# Side-chain replacements in an antibody Fv against a DUF7673 family protein

The target was a DUF7673 family protein from Microbulbifer: MSSFSPIQSVDTLLTVANGYSGASAIAAQVLLSAWNSNDFTVPVAELALLDGDNDQHALNLITDKDPQNVIAHGEKKFRTLCVEWSHLETQRKGTV

The starting antibody Fv had a heavy chain (HC) and a light chain (LC), each numbered sequentially: VH: EVQLVESGGGLVQPGGSLRLSCAASGFSLRLYAIHWVRQAPGKGLEWVASIFKLLSETSYADSVKGRFTISADTSKNTAYLQMNSLRAEDTAVYYCARQDRRGLEYWGQGTLVTVSS VL: DIQMTQSPSSLSASVGDRVTITCRASQSVEFRLAWYQQKPGKAPKLLIYSASNLQSGVPSRFSGSRSGTDFTLTISSLQPEDFATYYCQQYDDELLTFGQGTKVEIK

In silico complex, binder last:
Amino acid sequence: MSSFSPIQSVDTLLTVANGYSGASAIAAQVLLSAWNSNDFTVPVAELALLDGDNDQHALNLITDKDPQNVIAHGEKKFRTLCVEWSHLETQRKGTV
Amino acid sequence: EVQLVESGGGLVQPGGSLRLSCAASGFSLRLYAIHWVRQAPGKGLEWVASIFKLLSETSYADSVKGRFTISADTSKNTAYLQMNSLRAEDTAVYYCARQDRRGLEYWGQGTLVTVSS
Amino acid sequence: DIQMTQSPSSLSASVGDRVTITCRASQSVEFRLAWYQQKPGKAPKLLIYSASNLQSGVPSRFSGSRSGTDFTLTISSLQPEDFATYYCQQYDDELLTFGQGTKVEIK
Repeated sequence: MSSFSPIQSVDTLLTVANGYSGASAIAAQVLLSAWNSNDFTVPVAELALLDGDNDQHALNLITDKDPQNVIAHGEKKFRTLCVEWSHLETQRKGTV
Repeated sequence: EVQLVESGGGLVQPGGSLRLSCAASGFSLRLYAIHWVRQAPGKGLEWVASIFKLLSETSYADSVKGRFTISADTSKNTAYLQMNSLRAEDTAVYYCARQDRRGLEYWGQGTLVTVSS
Repeated sequence: DIQMTQSPSSLSASVGDRVTITCRASQSVEFRLAWYQQKPGKAPKLLIYSASNLQSGVPSRFSGSRSGTDFTLTISSLQPEDFATYYCQQYDDELLTFGQGTKVEIK
């Protein structure tokens, strides 16, 4: 079955992240990690907590090869996400 | 703990220049929007400028556009406000503040800039 | 620019009084409105965020509410330490804007 487009997945997850639920933080971290994997890690353990098609949108975005799709469709909502959720930044792990 | 410490205020003549510093500690400055907010004596708060390194974004109030430049040195975890062509109406206490999901949650103590001949 | 119209500019009240300060945004800021308290010689202190959420360490006599673009800060029983200037501020936009401020004086 076809996956969602990256644009659909960005729009859906930004709407979730702009809310005030526990799913909002998960959606925000997915978006931030897809946009900037150097500063934000994928919330693998928490993806299962997303309802409906949102876990599929998360996987679609995480596997996307062009993370700038997040920026191009973010506009005000993406800026708000960065301002509000930058605390989800993780410390860079030690080297392997 | 999160701290912001302003410095560089002082007395300057009209048309002069001054650079303010906002030294941040307890967080990575590049990940948060940093704002300068000023307060003229006996007056209210006025937003001046912001830098958000995460998005490579700067913004300015109309009253300071073309005269003030905000910048940041992430290796020193410090933001700067370069103020040129200073005018008497720029006289104020200048605060730096960190924005997050609660608005301007953390503020520095302020630094006084006096523009007088 | 989003303009914030705050009223009154000053008020006098007695200890124990209920005090209400209002702020109107010129356009929607959703819930992204904060209230700050400032005492003379001090930096502003965050009281209320997201229109109605109380900042940690702020007494429960402070509350905030929203009706559309109209926002209200209420002090249910004024205390001597509440003697300060109060500001609303929207943070829905990259261009932050403050209300004009309300000075609360004790009679």

All structures and effects on binding described here were predicted by computation, not measured.

## Candidate 1: HC Asp100 to Phe

HC Asp100, in CDR-H3, only grazed target Val83. Replacing it with Phe was predicted to weaken binding greatly, and the starting design was kept.

The variant could not be placed reliably on the target, so its contacts offered no explanation. The small, charged Asp may have supported a loop shape that a bulky ring disturbed.

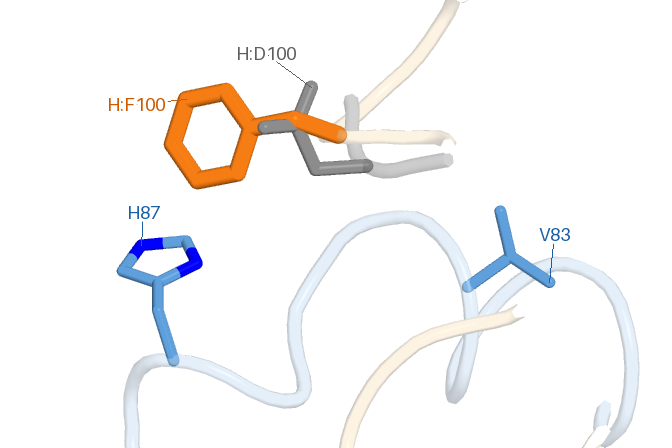
HC Asp100 to Phe beside target Val83 and His87, with the old side chain in gray, the new one in orange and target residues in blue. Here and below, any dashes link polar atoms that lie close in one sampled model; the text goes by what most predictions agree on, which may be fewer bonds.

## Candidate 2: HC Tyr32 to Asp

In CDR-H1, HC Tyr32 lay lightly against target Ser86 and His87. With Asp in its place, predicted affinity decreased sharply, and the replacement was dropped.

Asp32 formed a hydrogen bond to target Ser86, but contacts shifted elsewhere. Among other changes, HC Arg30 switched its salt bridge from target Asp39 to Glu89, HC Leu54 left target Trp35, and LC Asp92 lost its salt bridge to target Lys76. The new contacts probably could not repay these losses and the cost of stripping water from a carboxylate.

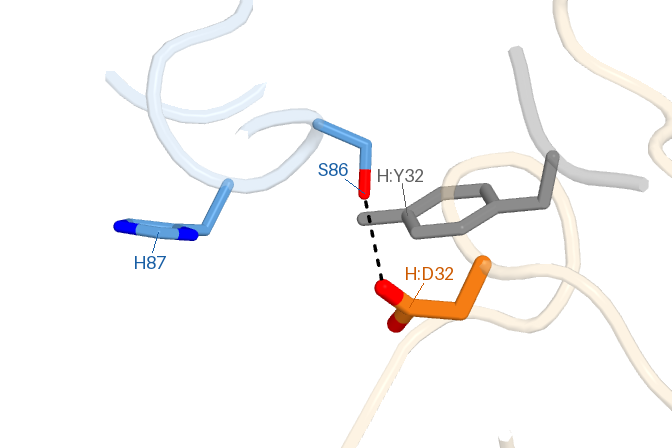
HC Tyr32 to Asp, with target Ser86 and His87.

## Candidate 3: HC Gln99 to Trp

HC Gln99 of CDR-H3, which packed against Val83 on a target helix, was changed to Trp. This candidate was predicted to bind far worse than the starting design and was set aside.

No dependable model of the complex emerged. Although a hydrophobic partner suits valine in principle, the rigid indole may have been too large for the space occupied by a slender, flexible Gln.

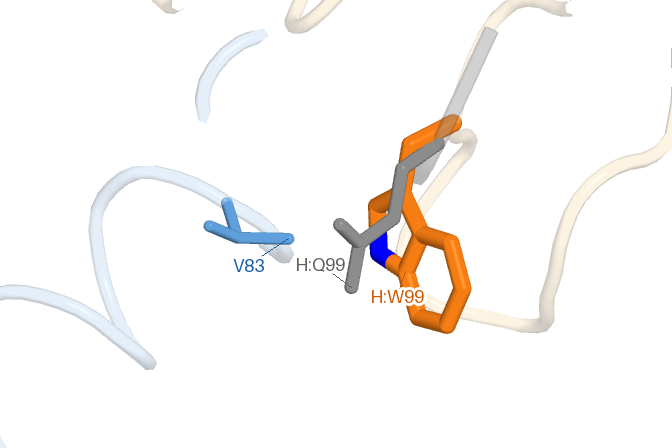
HC Gln99 to Trp near target Val83, with the variant overlaid on the earlier design's pose.

## Candidate 4: HC Arg101 to Asn

Further along CDR-H3, HC Arg101 rested against target Glu84 and Trp85. Exchanging it for Asn was expected to hurt binding, so Arg stayed.

Asn101 still packed against Glu84 but no longer reached Trp85. Arginine can lay its long side chain along an aromatic ring while offering positive charge to a nearby acid, and the short, neutral Asn was probably a poor substitute in both respects.

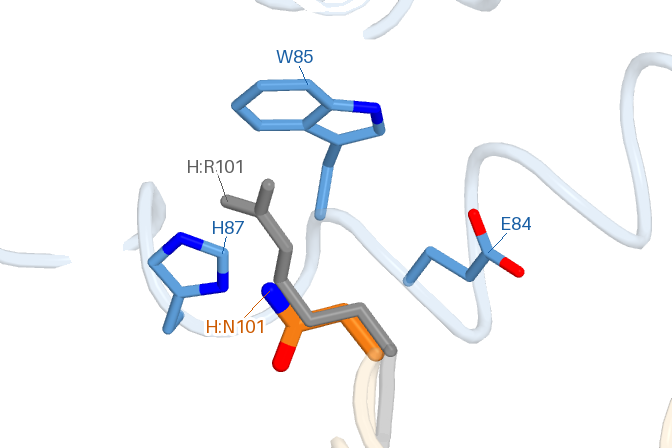
HC Arg101 to Asn, with target Glu84, Trp85 and His87.

## Candidate 5: HC Leu31 to Ser

HC Leu31, in CDR-H1, made a backbone hydrogen bond to target Ser86 and packed against target Glu89. Replacement with Ser left predicted affinity about the same, and the starting design remained the best design so far.

The backbone bond survived, while the packing on Glu89 was lost. HC Arg30 and HC Leu54 engaged Glu89 instead, and HC Phe52 reached Ser86, although CDR-H2 gave up some packing on target Trp35, Arg79 and Cys82. These gains and losses may have roughly cancelled.

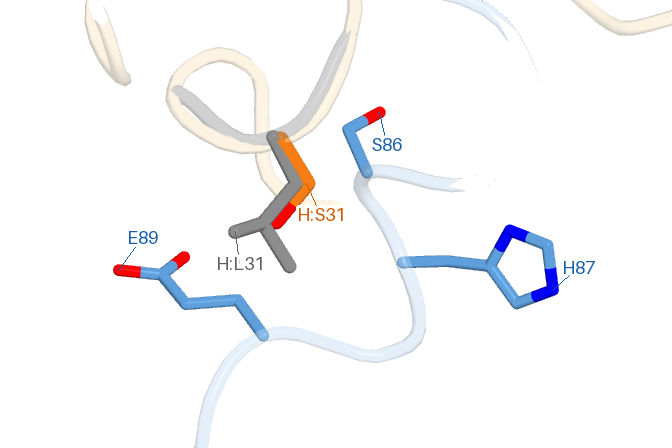
HC Leu31 to Ser near target Ser86, His87 and Glu89, with the old binder overlaid on the new pose.

## Candidate 6: LC Arg32 to Thr

LC Arg32, in CDR-L1, formed a hydrogen bond to target Asn18 and a salt bridge to target Glu84. A Thr here was predicted to destabilize the complex severely and was not retained.

Thr32 made no lasting contact with the target. New contacts from HC Tyr32 to target Thr90 and from HC Arg101 to target His87 apparently did not compensate. Linking Asn18 and Glu84, which lie far apart in sequence, probably required the reach and charge of Arg.

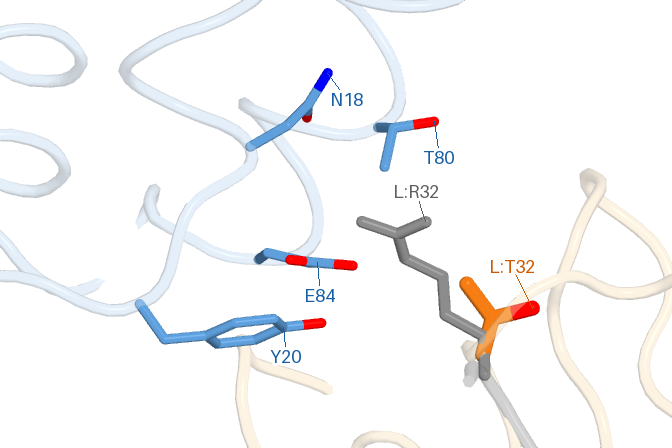
LC Arg32 to Thr, with target Asn18, Tyr20, Thr80 and Glu84.

## Candidate 7: HC Phe52 to Trp

The ring of HC Phe52, in CDR-H2, covered target Cys82 and Val83. When it was enlarged to Trp, predicted affinity decreased steeply, and Phe was kept.

The binding geometry of the variant was too uncertain to interpret. One plausible reading is that Phe already fitted closely against this nonpolar stretch of helix, leaving no room for a fused ring system.

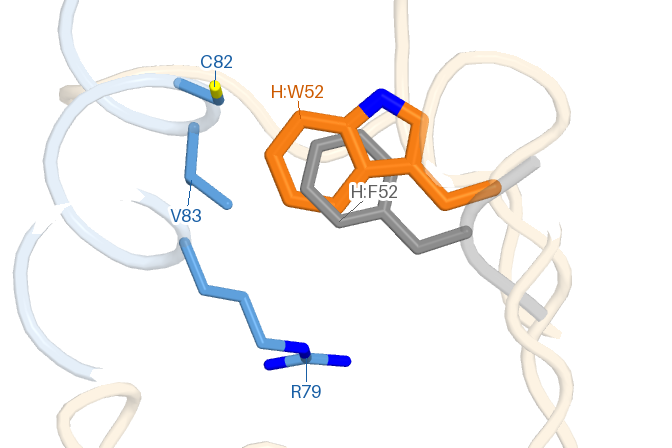
HC Phe52 to Trp, with target Arg79, Cys82 and Val83.

## Candidate 8: HC Leu54 to Phe

HC Leu54, also in CDR-H2, packed against target Trp35 and Cys82. Its replacement with Phe was predicted to strengthen binding, and this candidate became the best design so far.

Phe54 kept Cys82 and, in place of Trp35, reached target Phe40, Ser86 and Glu89. Elsewhere, HC Arg30 traded target Asp39 for Glu89, HC Leu31 gained packing on target His87, and HC Arg101 gained a backbone hydrogen bond to target Tyr20. The broad ring probably filled the space between the target's helix and neighboring loops more fully than Leu had.

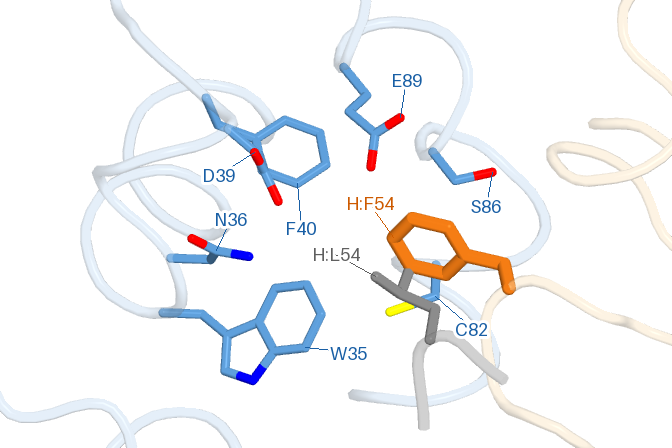
HC Leu54 to Phe among target residues including Trp35, Phe40, Cys82, Ser86 and Glu89.

## Candidate 9: LC Glu94 to Ala

With HC Phe54 now in place, LC Glu94 of CDR-L3, which only brushed target Arg79, was trimmed to Ala. The candidate was predicted to bind about as well as the best design so far and was not adopted.

Ala94 made similarly marginal contact with Arg79, and HC Leu31 lost its packing on target His87. Despite their opposite charges, Glu94 and Arg79 had formed no salt bridge, which may explain why removing the acid cost so little.

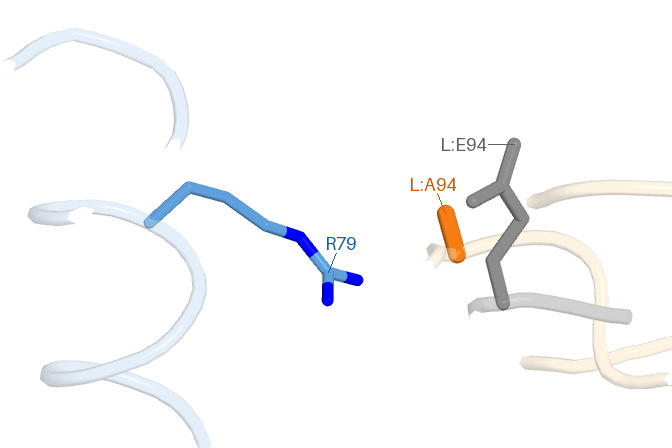
LC Glu94 to Ala, with target Arg79.

## Candidate 10: LC Arg32 to Gln

In the best design so far, LC Arg32 packed against target Thr80 in addition to bonding with target Asn18 and Glu84. Changing it to Gln was expected to hurt binding badly, and Arg was again retained.

The modelled complex was too uncertain to assign contacts. Gln is longer than Thr and forms hydrogen bonds readily, but neither can make a salt bridge. Together, the two replacements suggested that the charged group reaching Glu84 was important.

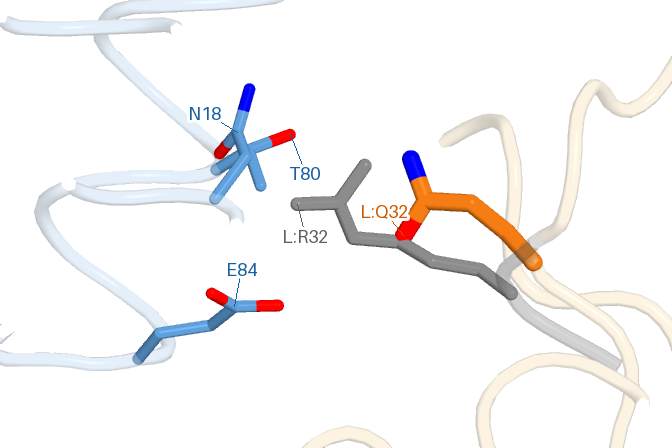
LC Arg32 to Gln near target Asn18, Thr80 and Glu84, with the variant superimposed on the earlier design's pose.

## Candidate 11: LC Tyr91 to Leu

LC Tyr91, in CDR-L3, made only glancing contact with target Tyr20. The Leu variant was predicted to bind worse and was discarded.

Leu91 just grazed target Thr80. LC Glu30 gained a salt bridge to target Lys77, while HC Leu31 lost its packing on target His87. These changes did not clearly explain the result, though the Tyr ring may have helped to brace the neighboring binding loops.

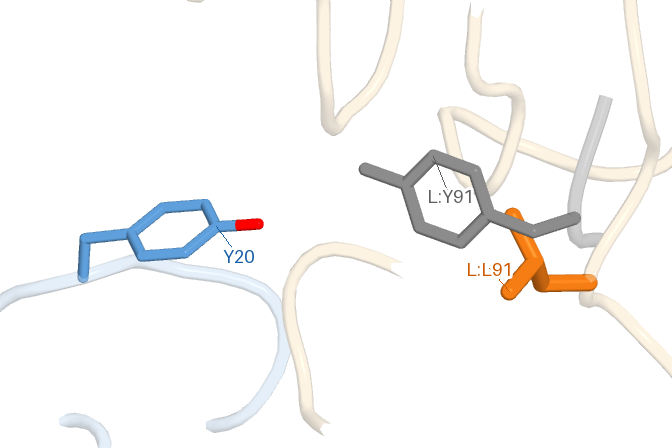
LC Tyr91 to Leu, with target Tyr20.

## Candidate 12: HC Phe52 to Leu

HC Phe52, still seated on target Cys82 and Val83, was replaced with Leu. The change was predicted to weaken binding and was not carried forward.

Leu52 lost Cys82 and scarcely reached Val83. Hydrophobic character alone therefore seemed insufficient. Since both the smaller Leu and the larger Trp fared poorly, the site probably favored the particular size and shape of a phenyl ring.

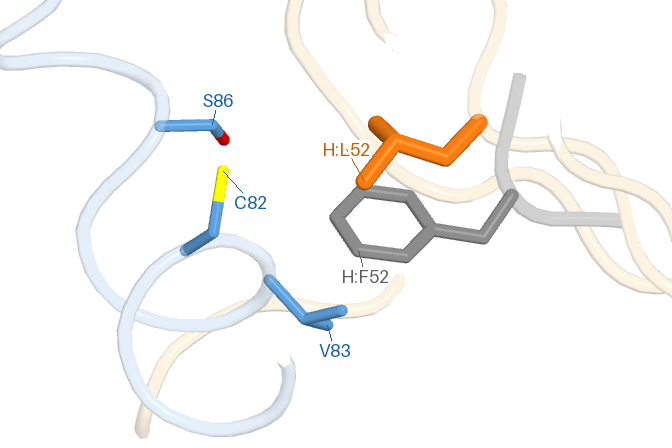
HC Phe52 to Leu, with target Cys82, Val83 and Ser86.

## Candidate 13: HC Arg101 to Thr

HC Arg101 now hydrogen-bonded to the backbone of target Ala17 and Gly19 and made a backbone hydrogen bond to Tyr20. It also packed against target Tyr20, Glu84 and Trp85 and formed a salt bridge with Glu84. Replacing it with Thr caused a large decrease in predicted affinity, so Arg was kept.

No reliable bound arrangement was found. A short, neutral side chain presumably could not span the gap between the target segment around Gly19 and the helix bearing Glu84, in keeping with the earlier result for Asn.

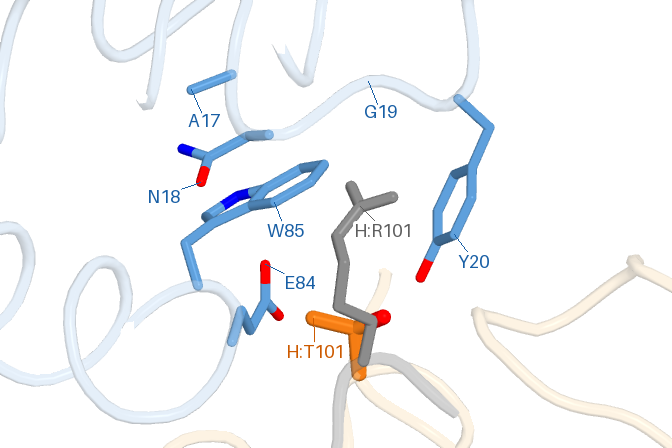
HC Arg101 to Thr near target Ala17, Gly19, Tyr20, Glu84 and Trp85, with the variant overlaid on the earlier design's pose.

## Candidate 14: HC Gln99 to Phe

HC Gln99, which continued to lie against target Val83, was changed to Phe. This replacement was predicted to destabilize the complex greatly and was rejected.

As with Trp, the variant had no well-defined position on the target. The shared outcome suggested that this site could not accommodate an aromatic ring, or that the Gln amide helped to organize CDR-H3.

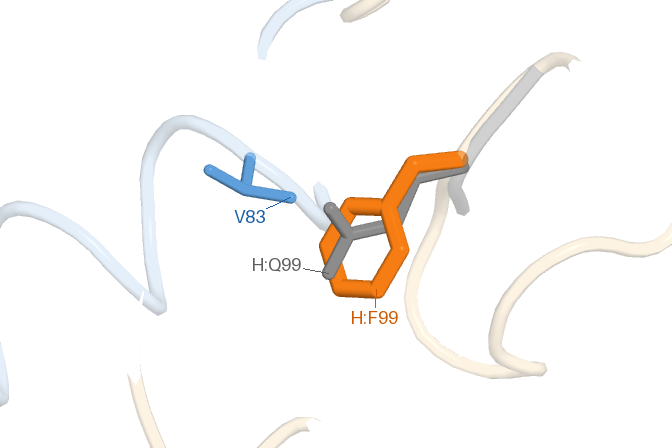
HC Gln99 to Phe near target Val83, with the variant superimposed on the earlier design's pose.

## Candidate 15: LC Glu94 to Lys

The charge of LC Glu94, at the fringe of target Arg79, was reversed by replacement with Lys. Predicted affinity increased, and this candidate, which also carried HC Phe54, became the best design so far.

Lys94 packed against Arg79, an unexpected pairing of two positive residues. Its long hydrocarbon stem may have lain along the arginine while its amino group pointed toward water. Because Ala had made little difference, the gain probably came from something Lys added and not simply from removal of the acid.

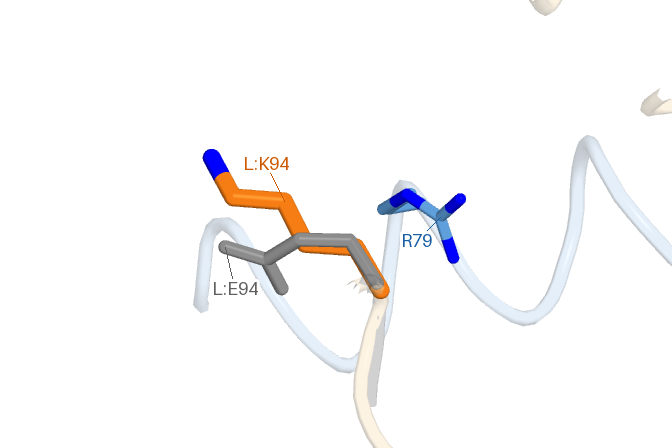
LC Glu94 to Lys, with target Arg79.

## Candidate 16: HC Glu57 to Leu

HC Glu57, in CDR-H2, both packed against target Arg79 and formed a salt bridge with it. With Leu at this position the Fv was predicted to bind worse, so Glu remained.

Leu57 hardly touched Arg79. Nearby, HC Phe54 shifted from target Trp35 toward Asp39 and Glu89, HC Leu55 picked up Trp35, and HC Leu31 and HC Tyr32 lost their packing on target His87. The missing salt bridge was the likeliest cause, since a nonpolar side chain cannot balance the charge of Arg79.

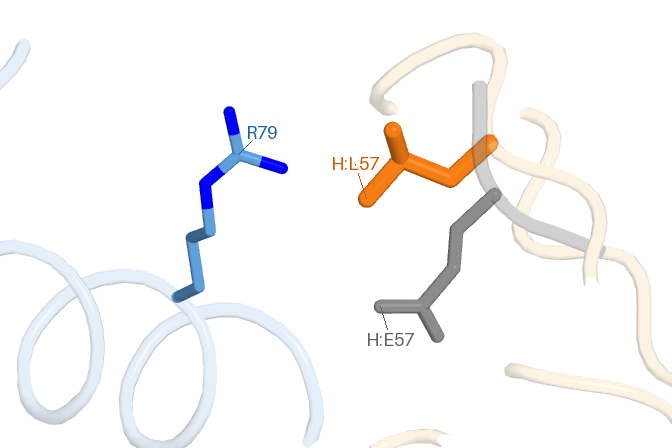
HC Glu57 to Leu, with target Arg79.

## Candidate 17: HC Leu31 to Val

HC Leu31 packed against target His87 and Glu89 and retained its backbone hydrogen bond to target Ser86. Shortening it to Val was expected to hurt binding, and Leu was kept.

Val31 preserved the hydrogen bond and packed against Ser86 and His87, but lost Glu89. That loss alone was not a sufficient explanation, because Ser had also lost Glu89 without a clear penalty in the starting design. The branching of Val close to the backbone may have suited the loop poorly, or the intervening replacements may have made this position more sensitive.

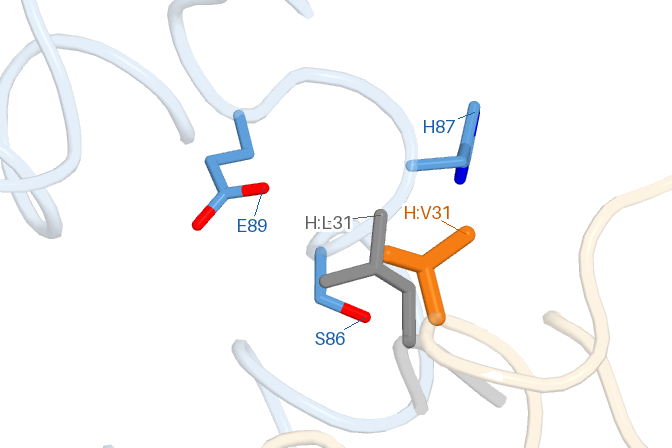
HC Leu31 to Val, with target Ser86, His87 and Glu89.

## The final design: HC Leu54 to Phe and LC Glu94 to Lys

Candidate 15 was the best design overall. With these two replacements it was predicted to bind far better than the starting Fv, although its interface was modelled with only moderate confidence.

Its sequence was: VH: EVQLVESGGGLVQPGGSLRLSCAASGFSLRLYAIHWVRQAPGKGLEWVASIFKFLSETSYADSVKGRFTISADTSKNTAYLQMNSLRAEDTAVYYCARQDRRGLEYWGQGTLVTVSS VL: DIQMTQSPSSLSASVGDRVTITCRASQSVEFRLAWYQQKPGKAPKLLIYSASNLQSGVPSRFSGSRSGTDFTLTISSLQPEDFATYYCQQYDDKLLTFGQGTKVEIK

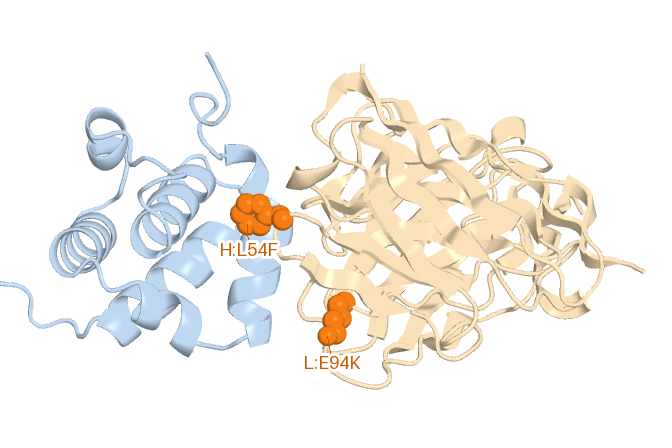
The whole final complex, with the target in pale blue, the binder in pale orange, and HC Phe54 and LC Lys94 as orange spheres.

## What the predictions favored against this target

The predictions favored long, positively charged side chains around target Glu84. HC Arg101 and LC Arg32 both paired with this acid and linked it to the target segment from Ala17 to Tyr20. Target Arg79 was best served by a salt bridge from HC Glu57 together with packing from LC Lys94. Salt bridges from HC Arg30 to target Glu89 and from LC Asp92 to target Lys76 were also present, but were not tested directly.

The nonpolar surface called for carefully sized rings. Phe was preferred at HC 52, over target Cys82 and Val83, and at HC 54, where in the final model it met target Trp35, Phe40, Cys82 and Ser86. At HC 31, the predictions favored keeping Leu, although Ser was tolerated in the starting design.

The predictions argued against short or neutral replacements for HC Arg101 and LC Arg32, aromatic rings at HC 99 or Phe at HC 100, Trp or Leu at HC 52, Leu at HC 57, and Val at HC 31. They also favored keeping HC Tyr32, HC Asp100 and LC Tyr91, whose slight contact with the target did not make them safe to replace.